Engineer: The target is a four helix bundle protein from Candidatus Kuenenbacteria: MDYQNNTRNPEDLYARIKKFVVEVIRLVEKLPHDTIGYRIGGQLVDSSGSIGANYAEAQSSRSKKEFGAICGIALKESKETLFWLEIIKDSNIVNENLDSLIDECQQLSKILAKIIINCYQNQK

The starting minibinder is: NSSSSSSSSDDEEEEQLMYKFLELLVEAASNKDDELIRSTAKQMRKSLPPEVVEFLLDVYEALRQ

Modelled complex:
């Protein structure tokens, strides 16, 4: 049971996801302004924004089962976000080091997975 | 549209609107377009859950900085 530390409670996860989504959008702004850059950028904005939108929506869930189900959607979107970040890294279409952003995406995925597991362990 | 049984048309409509609004928010932040963000926020409140609207506006505010 932790204090009201921003890094250790549900409000901290919301803020952390928001920061991540903003960082992804900042990366998207650096993609080439051509068909490939716009297509990859659109996917990243959509999937990363969906992580946060679904997590935010989960906050009004009426049950742990519902909360876990909506967090499952956010987890799926975090995996899609990771995929596109790795495509950008491997294709070298930006001159940016993406390792910290990729690591944060993986950490968010792990947190969401743990939330989901906890929701199903308490489904009675 | 391949809506499935449990999360069917409401989830797909919300997701489509969220994509549209995200694109508008990014544009409004890039251009510092106060009219666009005001009209976008009004549309979001009509169409999306309040918690989602709050998140999208929080992203806009961070991008604006």

Analyst: All structures and outcomes here are computed predictions, unconfirmed by experiment.

Engineer: The first mutant changes binder Asp58 to Tyr and Leu63 to Gly. In helix 3, Asp58 contacts target Tyr14 and Lys18, and Leu63 contacts target Ile25 and Arg26. Is it a stronger partner?

Analyst: No, a weaker one is predicted. The binder docks differently, with Tyr58 against target Lys65 and Ala69. Losing leucine's nonpolar bulk and aspartate's hydrogen bond to Tyr14 may loosen the original arrangement.

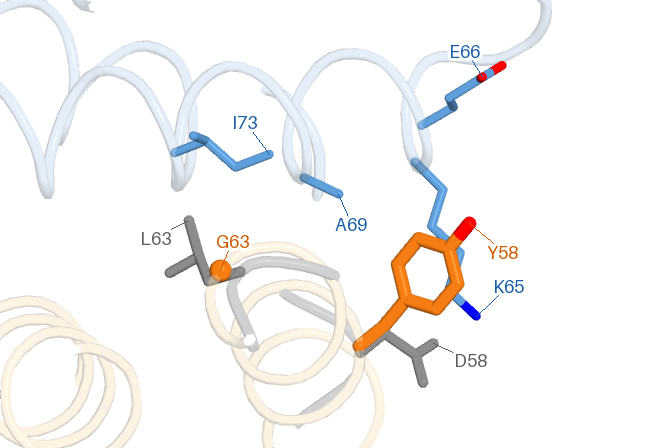
Asp58 to Tyr and Leu63 to Gly, superimposed near target Lys65, Ala69 and Ile73, with old side chains gray, new ones orange and target residues blue. The close-ups each come from a single predicted structure, whose polar contacts are dashed; the discussion ignores those that don't recur across predictions.

Engineer: Binder Met18, in helix 1, rests on target Gly49 and Ser50; Phe55, in helix 3, on target Tyr14, Lys18, Val21, Gly52 and Ala53. After Met18 to Phe and Phe55 to Ile, is binding more or less avid?

Analyst: Far less, the prediction suggests, and no reliable placement emerges. Branched isoleucine probably cannot cover the ring's footprint, though Phe18 could also contribute.

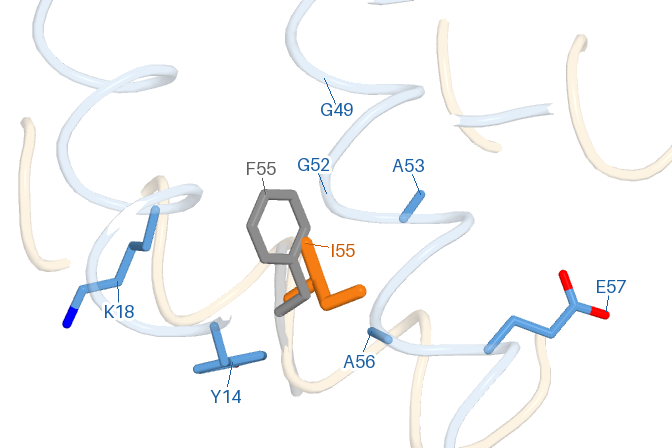
Phe55 to Ile, overlaid on the earlier pose beside target Tyr14, Lys18, Gly52 and Ala53.

Engineer: In binder helix 1, Glu14 sits near target Glu57 and Tyr19 leans on target Asp46. Would Glu14 to Arg with Tyr19 to Lys disrupt binding?

Analyst: No, predicted binding is greatly enhanced, making this the current lead. Arg14 forms a salt bridge with Glu57, Lys19 lies against Asp46, and binder Glu15 gains a hydrogen bond to target Ser50. Trading repulsion for attraction likely suits this acidic surface, though the replacements share the credit.

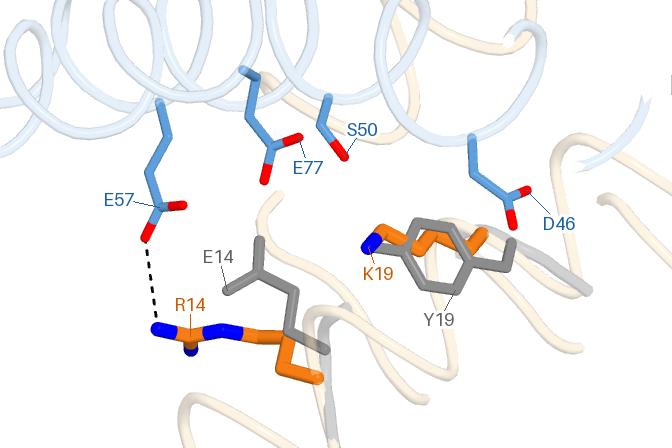
Glu14 to Arg and Tyr19 to Lys, with target Asp46, Ser50, Glu57 and Glu77.

Engineer: What happens with Lys19 to Glu and Leu63 to Phe, at the contacts with target Asp46 and with Ile25 and Arg26, respectively?

Analyst: Predicted binding gets much weaker. Glu19 puts negative charge beside Asp46, a plausible penalty. Phe63 keeps leucine's partners and reaches target Glu29, but binder Ala62 leaves target Val22, and Glu15 loses its hydrogen bond.

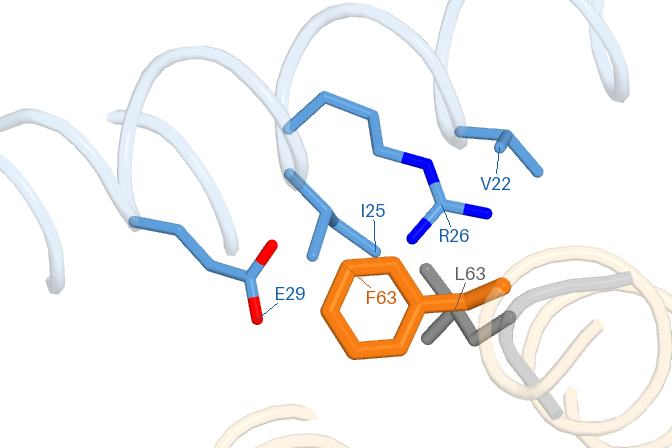
Leu63 to Phe, with target Val22, Ile25, Arg26 and Glu29.

Engineer: Binder Phe55 covers the patch around target Val21 and Gly52, while Ala62 touches target Val22. What is the effect of Phe55 to Leu with Ala62 to Trp?

Analyst: Negative, and strongly so in the prediction, which cannot settle on a pose. Leucine may underfill the patch, or tryptophan may crowd a spot that fits alanine.

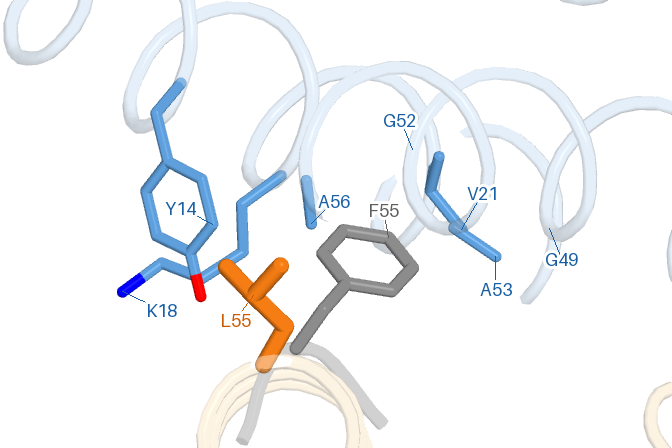
Phe55 to Leu, overlaid on the earlier pose beside target Tyr14, Lys18, Val21 and Ala53.

Engineer: After Lys19 to Tyr, beside target Asp46, and Leu63 to Phe, beside target Ile25 and Arg26, does binding go down?

Analyst: Yes, predicted binding falls sharply, and the docking is uncertain. The starting binder docks with Tyr19, so suspicion falls on Phe63, though losing lysine's charge may matter too.

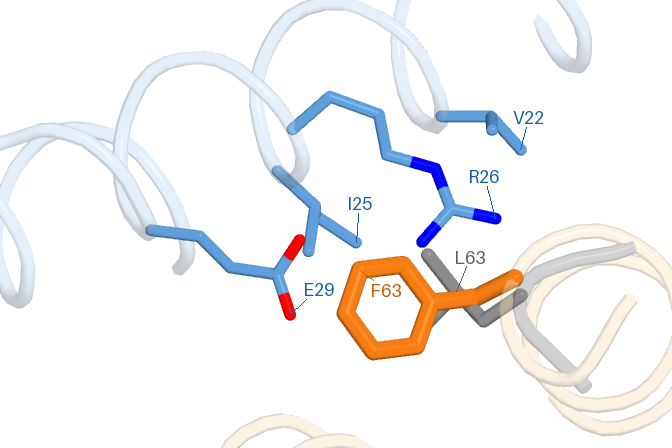
Leu63 to Phe, beside target Val22, Ile25, Arg26 and Glu29.

Engineer: Binder Leu22, in helix 1, touches target Val45. Glu51, in helix 3, rests on target Ala56 and hydrogen-bonds to Ser60. Does Leu22 to Lys with Glu51 to Asp make a stronger partner than the current lead?

Analyst: No, a far weaker one is expected. Lys22 gains a salt bridge to target Asp46 and a hydrogen bond to Ser50, but abandons Val45. The shorter Asp51 misses Ser60, and binder Glu15 loses Ser50. The new polar contacts apparently cannot repay those losses.

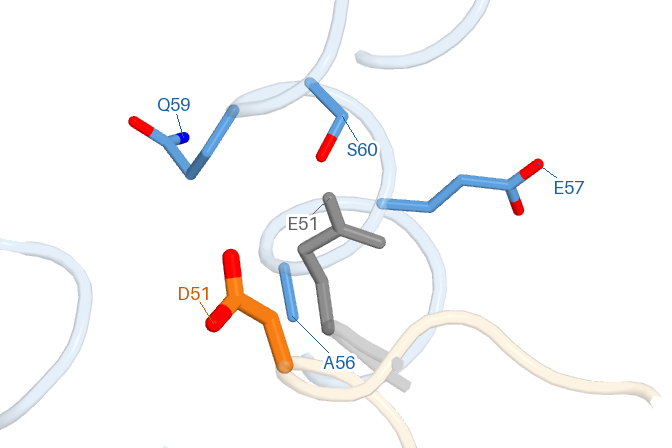
Glu51 to Asp, with target Ala56, Glu57, Gln59 and Ser60.

Engineer: Binder Glu15 bonds to target Ser50 near Glu77, and Leu63 lies against target Ile25 and Arg26. After Glu15 to Tyr and Leu63 to Asn, is binding more or less avid?

Analyst: Much less, by prediction, with no dependable pose. Polar asparagine is probably a poor neighbor for Ile25, and tyrosine may be too bulky near Ser50.

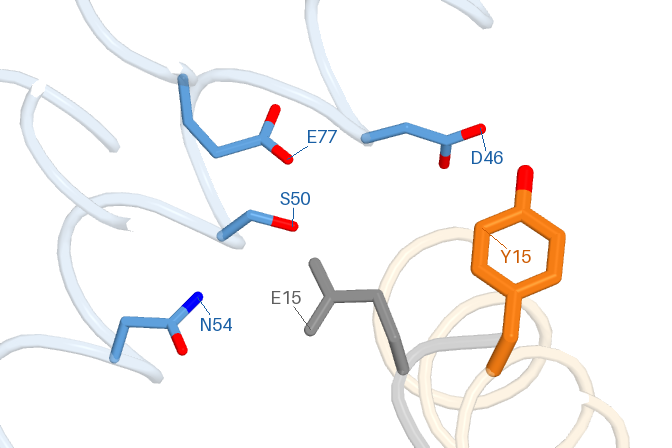
Glu15 to Tyr, overlaid on the earlier pose beside target Ser50, Asn54 and Glu77.

Engineer: Would Glu15 to Asn, at that Ser50 contact, disrupt binding together with Val59 to Met, in helix 3 against target Val21?

Analyst: Yes, modelled binding suffers. Asn15 hydrogen-bonds to target Ser50, Asn54 and Glu77, Met59 spreads over target Lys18, Val21 and Val22, and new salt bridges appear. However, binder Met18 leaves target Gly49 and Ser50, and binder Val52 leaves target Ala53. That close packing may matter more.

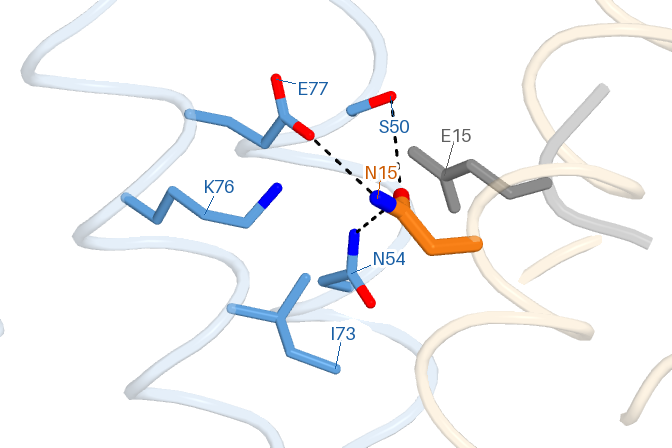
Glu15 to Asn, with target Ser50, Asn54, Ile73 and Glu77.

Engineer: What happens with Glu15 to Lys and Glu51 to Arg, which replace the hydrogen-bonding partners of target Ser50 and Ser60?

Analyst: Predicted binding weakens. Arg51 keeps the Ser60 bond and adds target Gln59, but Lys15 only grazes target Glu77, and binder Met18 lifts off Gly49 and Ser50. Positive charge alone seems insufficient here.

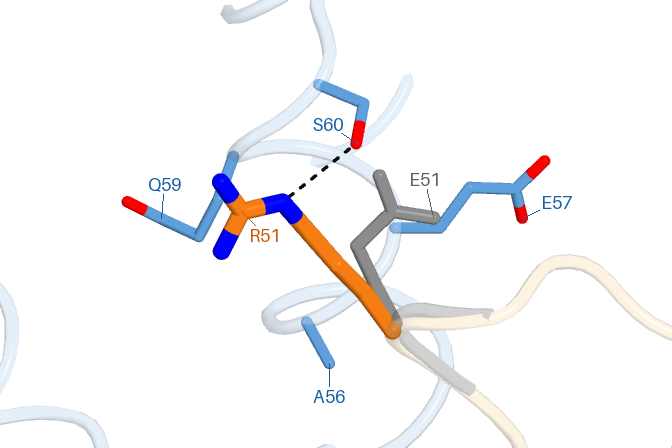
Glu51 to Arg, with target Ala56, Gln59 and Ser60.

Engineer: What about Glu15 to Lys with Lys19 to Tyr, facing target Ser50 and Asp46 respectively?

Analyst: Negative, as modelled. Lys15 finds no lasting partner, and Tyr19 touches Asp46 without offering a complementary charge. Either loss could explain it.

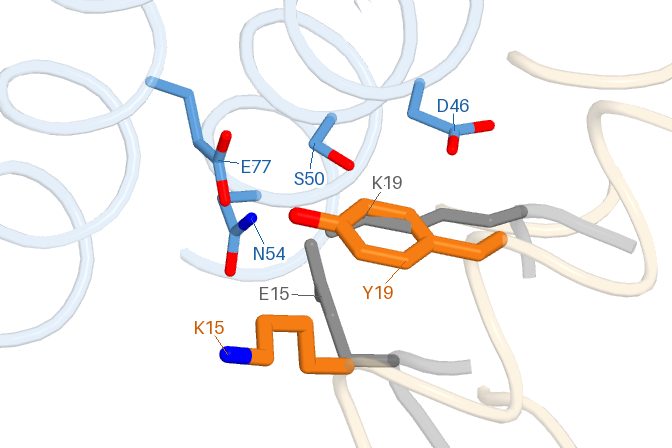
Glu15 to Lys and Lys19 to Tyr, with target Asp46, Ser50 and Glu77.

Engineer: Does binding go down after Leu22 to Tyr, against target Val45, and Glu51 to Ile, against target Ala56 and Ser60?

Analyst: Yes, steeply in the prediction, leaving no trustworthy pose. Tyrosine may be too large for leucine's place, and isoleucine's side chain cannot hydrogen-bond to Ser60.

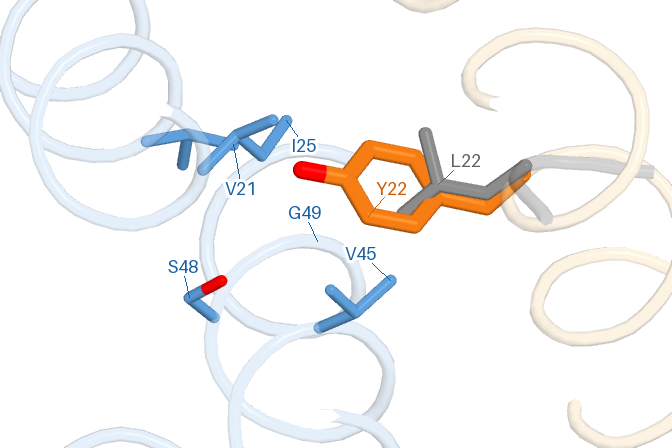
Leu22 to Tyr, with target Val21, Ile25, Val45 and Gly49.

Engineer: Binder Glu15 bonds to target Ser50, while Asp58 bonds to target Tyr14 and touches Lys18. Does Glu15 to Asp with Asp58 to Gln give a stronger partner?

Analyst: No, an equivalent one is predicted, so the current lead stays. Asp15 keeps the Ser50 bond, and Gln58 bonds to Lys18 instead of Tyr14. Similar polar groups seem to do similar jobs.

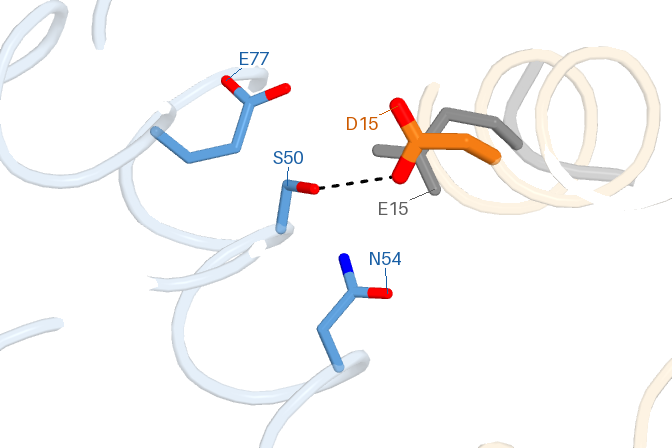
Glu15 to Asp, with target Ser50, Asn54 and Glu77.

Engineer: Binder Ser6, in a loop, and Ser9, in helix 1, have no persistent target contacts. After Ser6 to Ala and Ser9 to Tyr, is binding more or less avid?

Analyst: Apparently neither; predicted binding looks unchanged, probably because neither new residue engages the target. Neither replacement is kept.

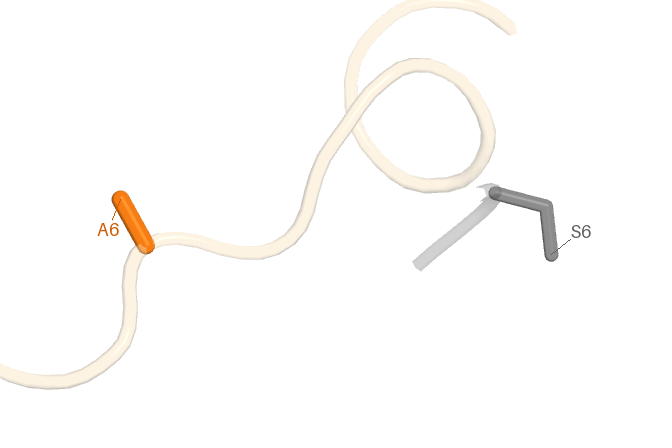
Ser6 to Ala in superimposed binders, with no target residue near enough to draw.

Engineer: Would Glu15 to Ile, at target Ser50, disrupt binding together with Val52 to Ile, in helix 3 against target Ala53 and Glu57?

Analyst: Yes, severely, according to the prediction. Ile52 keeps valine's partners, while Ile15 makes no stable contact. The lost Ser50 bond may contribute, but the contacts do not explain so large a drop.

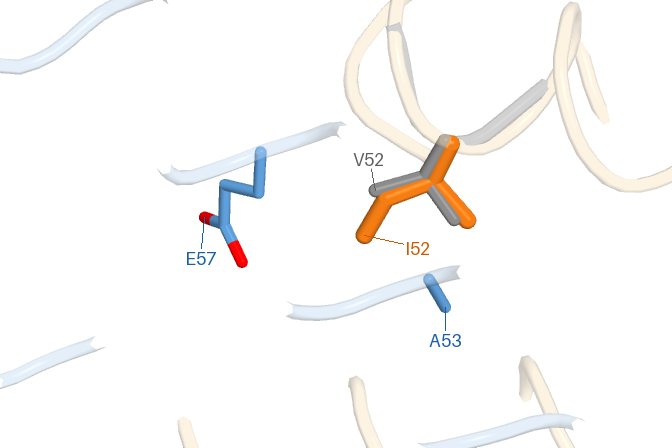
Val52 to Ile, with target Ala53 and Glu57.

Engineer: What happens with Phe55 to Thr and Val59 to Ala? Both old residues touch target Val21, and Phe55 covers the surrounding patch.

Analyst: Predicted binding gets far weaker. The binder relocates, putting Thr55 by target Leu75 and Lys79, and Ala59 by target Ala113 and Lys114. Shrinking both likely removes its nonpolar anchor.

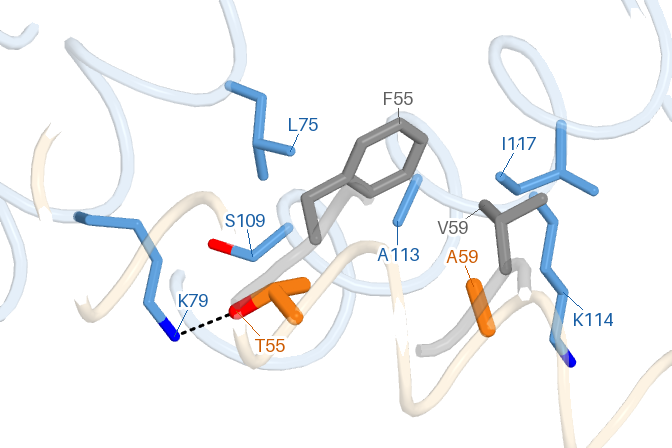
Phe55 to Thr and Val59 to Ala, superimposed near target Leu75, Lys79, Ala113 and Lys114.

Engineer: Binder Asp11, in helix 1, has no regular partner, and loop residue Pro49 touches target Glu57. What is the effect of Asp11 to Lys with Pro49 to Phe?

Analyst: Positive, as predicted, and this becomes the current lead. Lys11 forms a salt bridge with Glu57 and a hydrogen bond to target Asn54, while Phe49 covers Glu57 and Ser60. Added charge pairing and packing could both help.

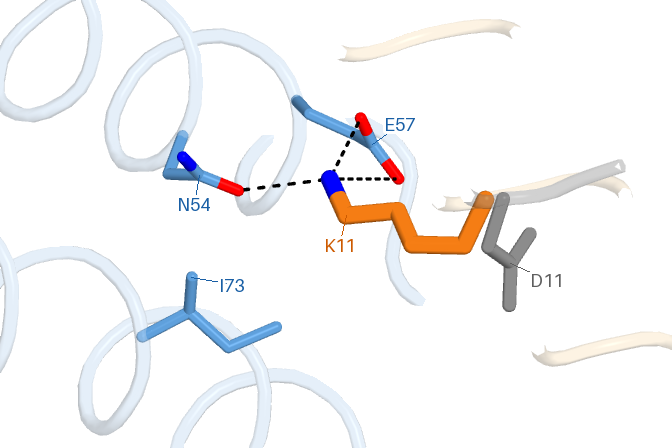
Asp11 to Lys, with target Asn54, Glu57 and Ile73.

Engineer: Which design is best overall?

Analyst: That last mutant, carrying Asp11 to Lys, Glu14 to Arg, Tyr19 to Lys and Pro49 to Phe. It docks confidently and is predicted to bind far better than the start: NSSSSSSSSDKEEREQLMKKFLELLVEAASNKDDELIRSTAKQMRKSLFPEVVEFLLDVYEALRQ

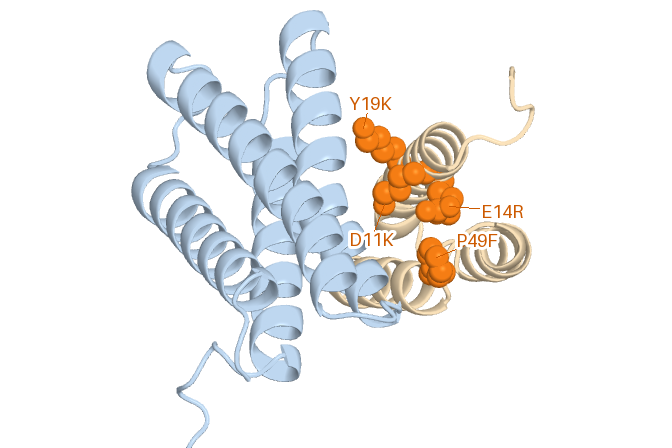
The final complex, with the target pale blue, the binder pale orange and the changed side chains as orange spheres.

Engineer: What does this target want from a binder?

Analyst: The predictions favor a nonpolar center bordered by matched charges, though paired replacements leave individual contributions uncertain. In the binder, they favor Phe55 over target Val21, Gly52 and Ala53, Leu22 on Val45, Leu63 on Ile25, and Met18, Val59 and small Ala62 retained. They favor positive side chains at 11 and 14 for target Glu57 and at 19 for Asp46, an aromatic ring at 49, Glu or Asp at 15 for Ser50, Glu51 for Ser60, and a polar residue at 58. They disfavor shrinking Phe55, resizing the two leucines or making them polar, adding negative charge beside Asp46, and trading close packing for extra polar contacts.